Mutating a minibinder against a DUF4180 protein

The target is a DUF4180 domain-containing protein from Bacteria candidate phyla.

Target sequence: MQAIEKNGIRYVSGIKGSKLIEKESDVNLVMEAAYEKDADRAMLYKENLPAEFTKLASGQAGMVLHKFMTYRMKLAVVVDKEDTEKGKFAEMVTEVNMHNNLFHVFTESETAEEWLVKEN

Starting binder, 88 residues: DKKIKKAKEQLKKYEEELNEYYEAFDLEVIEFDFDNLEDTGIEIIEDIAELIKKLRKKKDGKIVQILENLYLQLLFLIFELFELLDEQ

This is the structural model for those sequences.
């Protein structure tokens, strides 16, 4: 993972094309990397996440998010446009992006970064 | 079936934890209706979000953070259940 700072705000980003999280214990390693880099925010690409992350019935999204929220880590996930167009994952994205400052889903890293580096 | 049971059990745990805060605020406790979850679950989730919005204006940032975590856990479990039930 790499540390990025913008507008005085630091976050850790997954590397595109790399698998970072396949099992629950892998989330702890991401948290440790963020802590070591003095970051309280993360950007993860769909490719960094378990293969069934966007299939909500798999429980993978809930497992990942539970760990990030336990540590109060602000998380942006970047997925494919098609993931947000139909199905239960798309409906969840619409709902989750409305009402909280802890977790949003985006289709472009530029928009995700803009959200991550907002104050309040 | 086993995944549905596990998800319902986990949702009940978060519901119980949330209701401890509701009782402390003298609010009527919430109860998810698993027979009508798709019709009623989102309304309950949005009611929780509205409470958090009101509490954020009043101050107590630690309580707001705890409730935000519970809200998001409930939201993900509800959508997990929506998809599991559709697969049945």

All structures and binding outcomes here are computed, not measured.

Q: Binder F79, on helix 3, rests against target L56, E91, M92 and E95. Does F79I improve the fit?

A: No, predicted binding is far worse, and no reliable complex emerges. A short, branched isoleucine probably cannot cover the surface that the flat ring does.

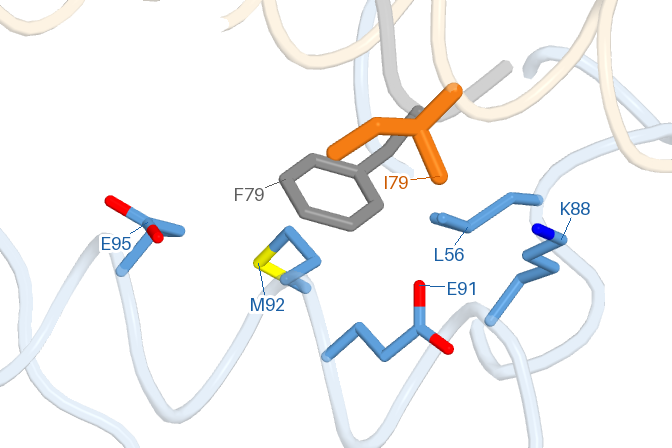
F79I beside target L56, E91, M92 and E95, with the old side chain gray, the new one orange and target residues blue. Throughout, dashed lines are the polar contacts of just the one model drawn; the text follows the consensus of the predictions, so the two can differ.

Q: Binder F76, also on helix 3, nestles among target A61, G62, L65, M92 and F103. What happens to binding with F76L?

A: It likely stays put, so the starting design remains the current lead. Leucine keeps these partners except F103, suggesting that a smaller hydrophobic side chain can serve here.

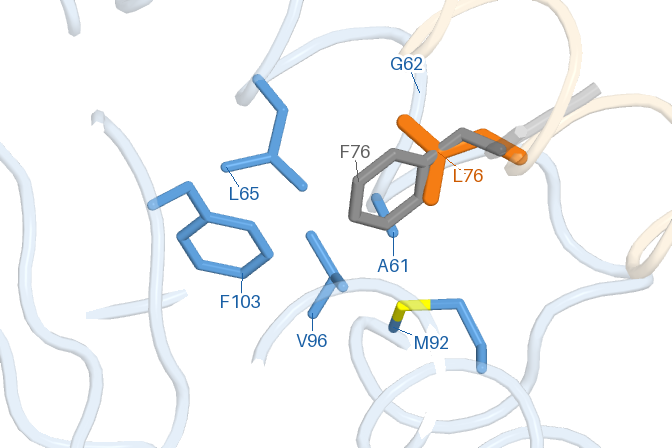
F76L among target A61, G62, L65, M92 and F103.

Q: Binder E83 touches target K55 and K88 and hydrogen-bonds to the backbone of L56 and A57. Could E83N cost the binder some grip?

A: Yes, the predicted grip loosens drastically, leaving no dependable binding mode. Backbone NH groups flanked by lysines probably favor a negative charge, which asparagine lacks.

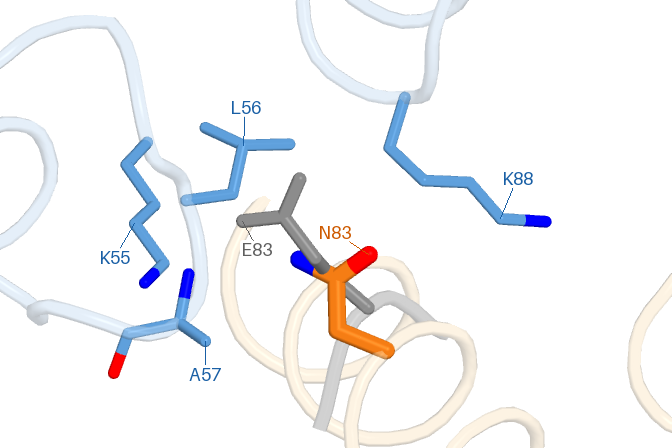
E83N near target K55, L56, A57 and K88.

Q: Binder I45, on helix 2, grazes target E95, while F79 covers the patch around target M92. Would I45L with F79L outcompete the current lead?

A: No, it is predicted to lose. Binder L45 makes no lasting contact, and L79 trades target E95 for K88. The missing ring is a plausible cause, though the two mutations cannot be separated.

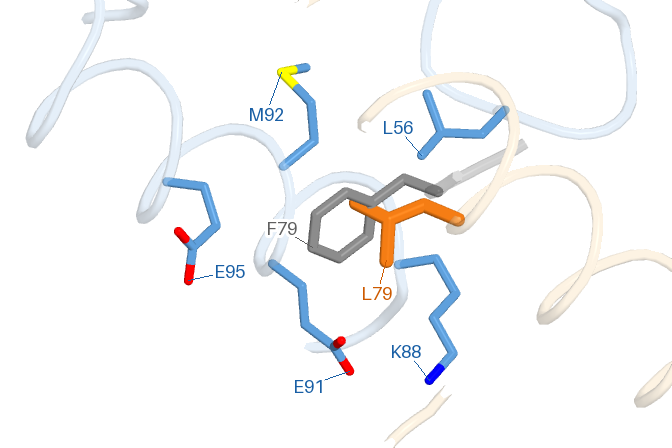
F79L beside target L56, K88, E91, M92 and E95.

Q: On helix 3, binder E68 forms a salt bridge with target R72, and Q73 lies against target H66 and M69. Do E68D and Q73M impair binding?

A: No, predicted binding is left intact. Binder D68 makes a backbone hydrogen bond with target N100 instead, and M73 meets target L65 and H66. Gains and losses may cancel.

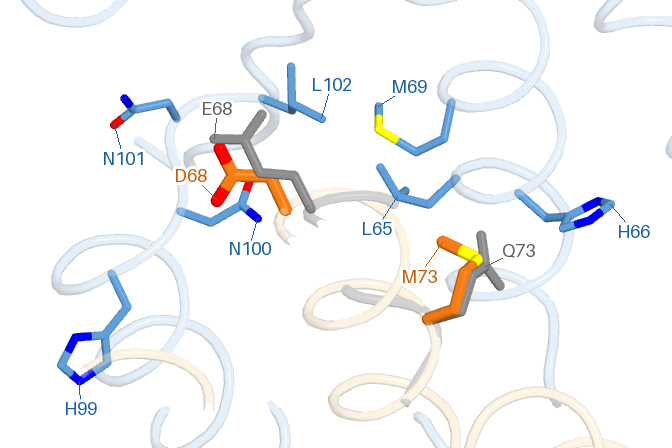
Q73M and E68D with target L65, H66, M69 and N100.

Q: Binder L75 touches target M92, E95 and V96, a helical turn from F79 and its patch. Do L75A and F79Y improve complementarity?

A: Yes, predicted binding improves, and this candidate becomes the current lead. Binder A75 only brushes target V96, while Y79 keeps a ring on E91, M92 and E95. Binder Y71 gains hydrogen bonds to target E95. Trimming the leucine may let the helix settle differently, but neither mutation is tested alone.

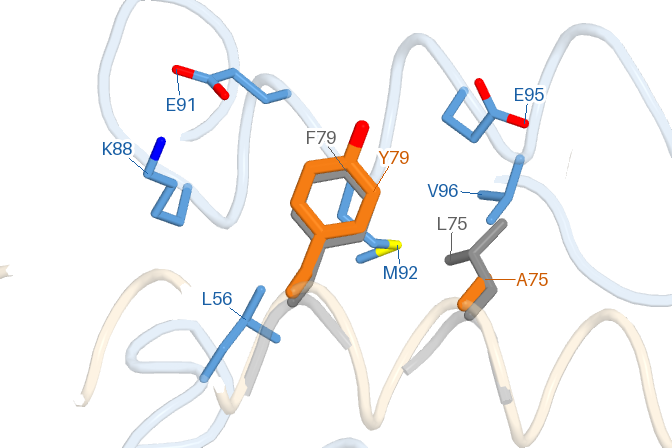
F79Y and L75A near target E91, M92, E95 and V96.

Q: Near the binder's C-terminus, E83 holds the backbone of target L56 and A57, D86 skims target K88, and E87 pairs with target K55. What happens with E83D, D86N and E87V?

A: Binding likely goes down. Aspartate keeps the backbone hydrogen bonds and asparagine still skims K88, but valine gives up the salt bridge. Shedding negative charge beside these lysines may be the cost.

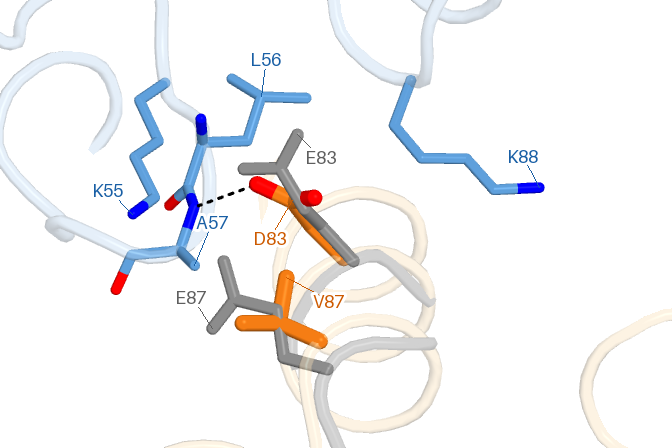
E83D and E87V near target K55, L56, A57 and K88.

Q: In the current lead, binder E68 touches target L102, and E80, on helix 3, touches target L56. Could E68Q with E80Y weaken the grip?

A: Yes, the modelled grip loosens. Yet glutamine adds hydrogen bonds with target N100, and tyrosine spreads over target L56, A57 and G59. The contacts do not explain the loss.

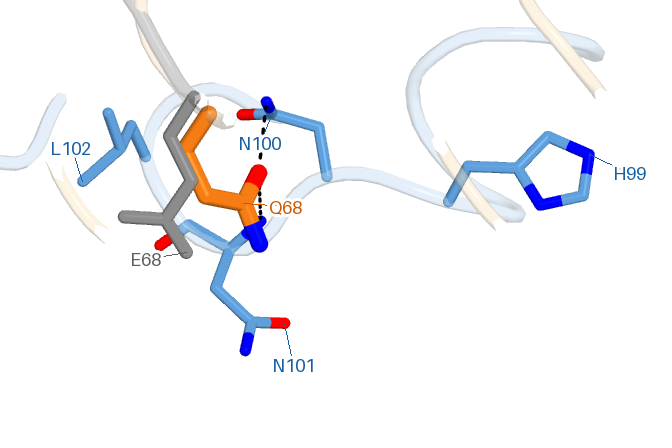
E68Q beside target H99, N100, N101 and L102.

Q: Binder N69 leans on target M69, with E68 and E80 still at target L102 and L56. Would E68Q, N69E and E80Y together outcompete the current lead?

A: Plausibly not; the predictions are evenly matched. Binder E69 forms a salt bridge with target R72, Q68 bonds to target N100 and N101, and Y80 covers target L56 and A57. Only N69E separates this candidate from the previous one, so the bridge may account for the recovery.

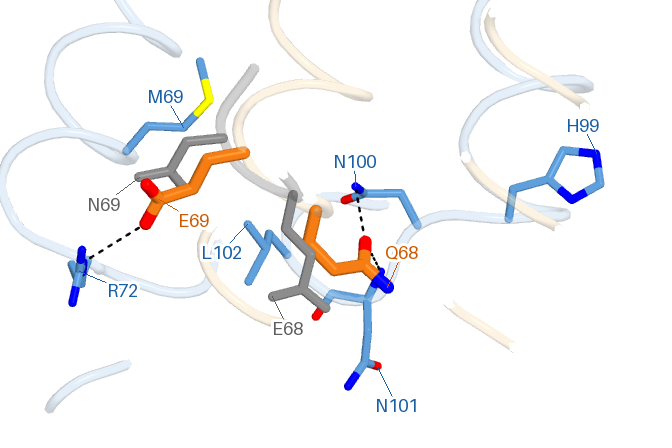
E68Q and N69E near target M69, R72, N100 and L102.

Q: On helix 3, binder K62 has no stable partner, Q65 touches target R72, and Y71 bonds to target E95 while touching H99 and N100. Do K62E, Q65Y and Y71H impair binding?

A: No, they improve predicted binding, and all three pass into the current lead. Binder E62 forms a salt bridge with target R72. Binder Y65 lies against target R72 and L102 and bonds to the M69 backbone, while H71 hydrogen-bonds to target E95 and N100. An acid and a ring both suit an arginine, though the credit cannot be divided.

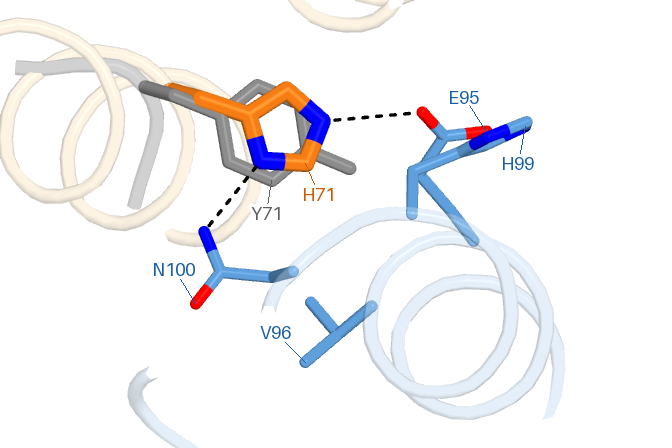
Y71H beside target E95, V96, H99 and N100.

Q: Binder N69 touches target M69, and E83 grips the backbone of target L56 and A57. Do N69V and E83P make a better fit?

A: No, predicted binding worsens sharply. Valine still touches M69, but proline meets only target K88, and binder L84 and E87 lose target A57 and K55. Proline is the likelier culprit, since it removes the carboxylate and tends to disrupt helices.

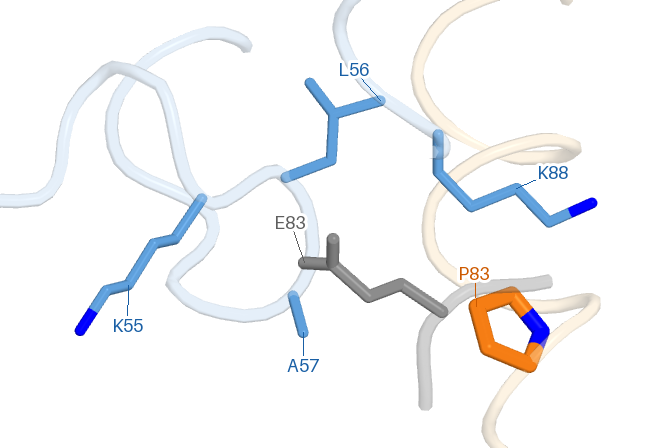
E83P near target K55, L56, A57 and K88.

Q: Binder E68 now hydrogen-bonds with target N100 and N101 and touches L102. What does E68Q do by itself?

A: Predicted binding barely moves, and the current lead stands. Glutamine preserves those contacts, so this loop seems not to need the charge.

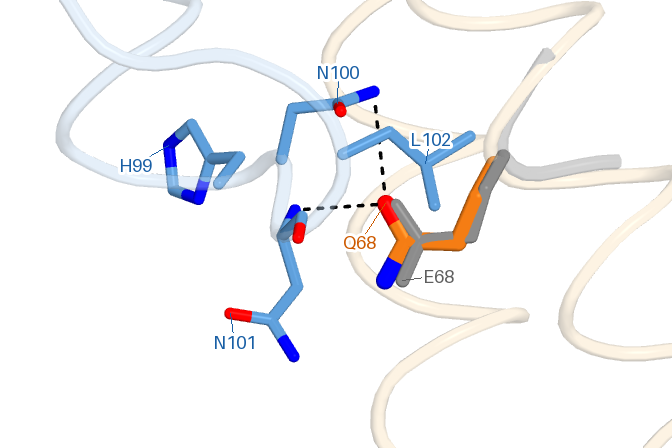
E68Q against target N100, N101 and L102.

Q: Binder E80 touches only target L56. Could E80Y alone cost some grip?

A: No, the predicted grip tightens, and E80Y joins the current lead. The ring covers target L56 and A57, nonpolar residues that plausibly suit it better than an acid. Earlier candidates carrying it did not beat their lead, so the benefit appears to depend on context.

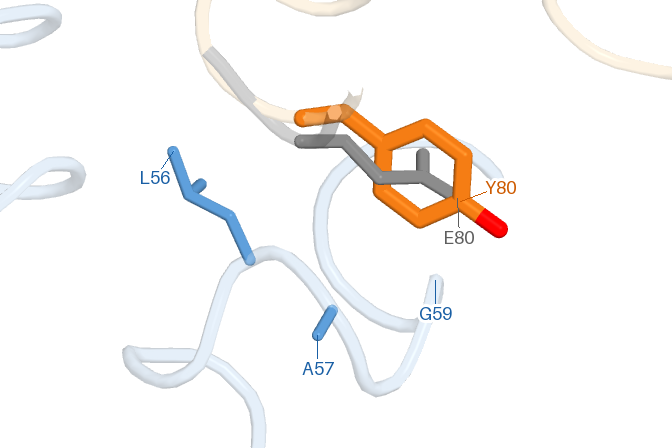
E80Y beside target L56, A57 and G59.

Q: Binder D1, in the N-terminal loop, makes no steady contact, E68 meets target N100 to L102, and E83 binds the backbone of target L56 and A57. Would D1S, E68Q and E83D outcompete the current lead?

A: Plausibly not; they are predicted to tie. Serine stays unengaged, and the other two preserve their hydrogen bonds. A shorter acid apparently suffices at binder position 83, hinting that D86N or E87V caused the earlier decline.

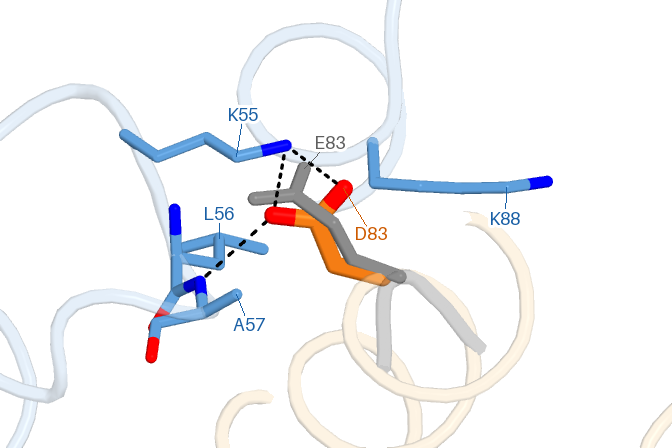
E83D near target K55, L56, A57 and K88.

Q: Binder E68 meets the target's N100 loop, L72 sits on target L65, M69 and F103, and F76 touches target L56, A61, G62 and M92. Do E68D, L72K and F76M impair binding?

A: Yes, predicted binding is severely impaired, with no convincing complex. Burying a lysine among hydrophobic residues is the main suspect, although it is not tested alone.

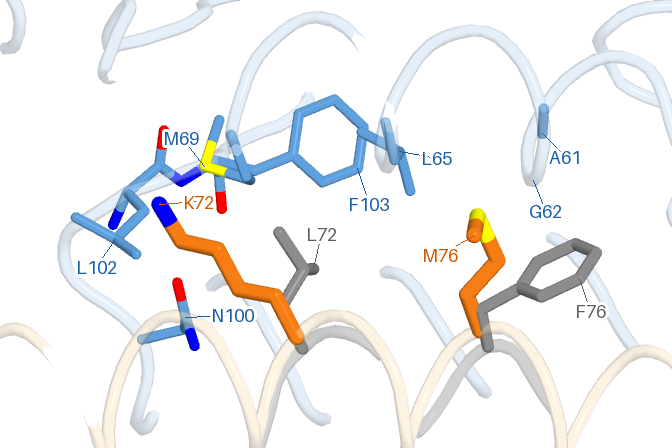
F76M and L72K, laid onto the earlier design's pose, near target G62, L65, M69 and F103.

Q: Binder E68 bonds to target N100 and N101, while F76 and Y79 both press on target M92. Do E68L, F76Y and Y79V improve complementarity?

A: No, predicted binding is much worse, and the binder finds no reliable placement. Valine echoes the branched isoleucine tried at position 79, and a hydroxyl at 76 may be hard to bury. Any of the three could contribute.

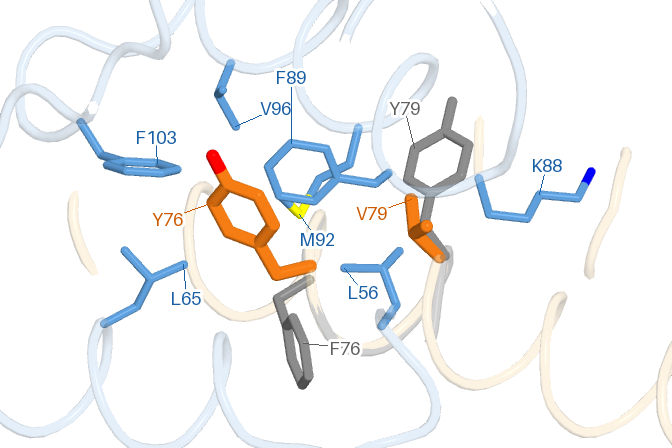
F76Y and Y79V, laid onto the earlier design's pose, near target L56, L65, M92 and F103.

Q: Binder E46, on helix 2, sits near the like-charged target E95, and E68 bonds to target N100 and N101. What happens with E46K and E68M?

A: Binding likely goes down, so the current lead stays. Lysine gains a salt bridge with E95, but methionine loses the bond to N101, and binder R56 releases the backbone of target H99. Those polar losses may outweigh the bridge.

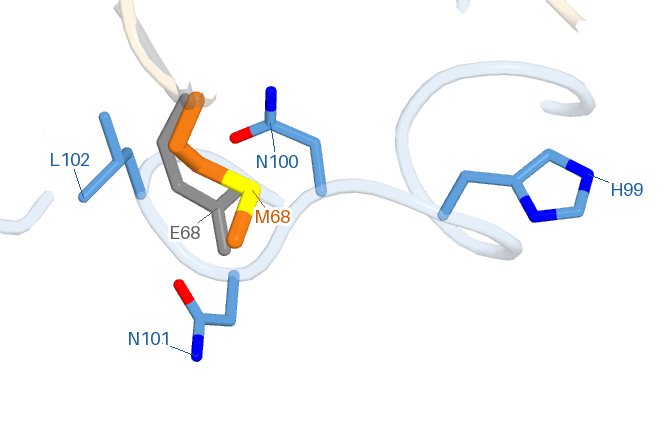
E68M beside target H99, N100, N101 and L102.

The best design carries K62E, Q65Y, Y71H, L75A, F79Y and E80Y. It is predicted to bind far better than the start, with a confidently modelled interface.

Final binder: DKKIKKAKEQLKKYEEELNEYYEAFDLEVIEFDFDNLEDTGIEIIEDIAELIKKLRKKKDGEIVYILENLHLQLAFLIYYLFELLDEQ

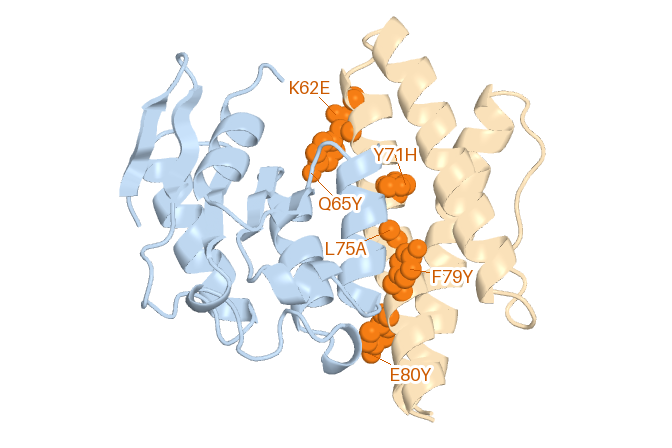
The final complex, target pale blue and binder pale orange, with side chains that differ from the start as orange spheres.

The predictions favor a binder whose helix 3 has a hydrophobic center. Binder L72 and F76 cover target L65, M69, M92 and F103, and leucine is tolerated at 76. Position 79 appears to want an aromatic ring against target E91 and M92, with tyrosine doing well alongside a small alanine at 75. In the final setting, tyrosine at 80 helps over target L56 and A57.

Around that center, the predictions favor polar partners. Binder position 83 wants glutamate or aspartate for the backbone of target L56 and A57, with binder E87 paired to target K55. Binder E62 and Y65 engage target R72, H71 links target E95 and N100, and glutamate or glutamine at 68 suits the target's N100 loop.

They argue against aliphatic residues at binder position 79, asparagine or proline at 83 and, less certainly, a charge at 72, a hydroxyl at 76 or a nonpolar residue at 68. An added salt bridge or hydrogen bond does not by itself guarantee better predicted binding.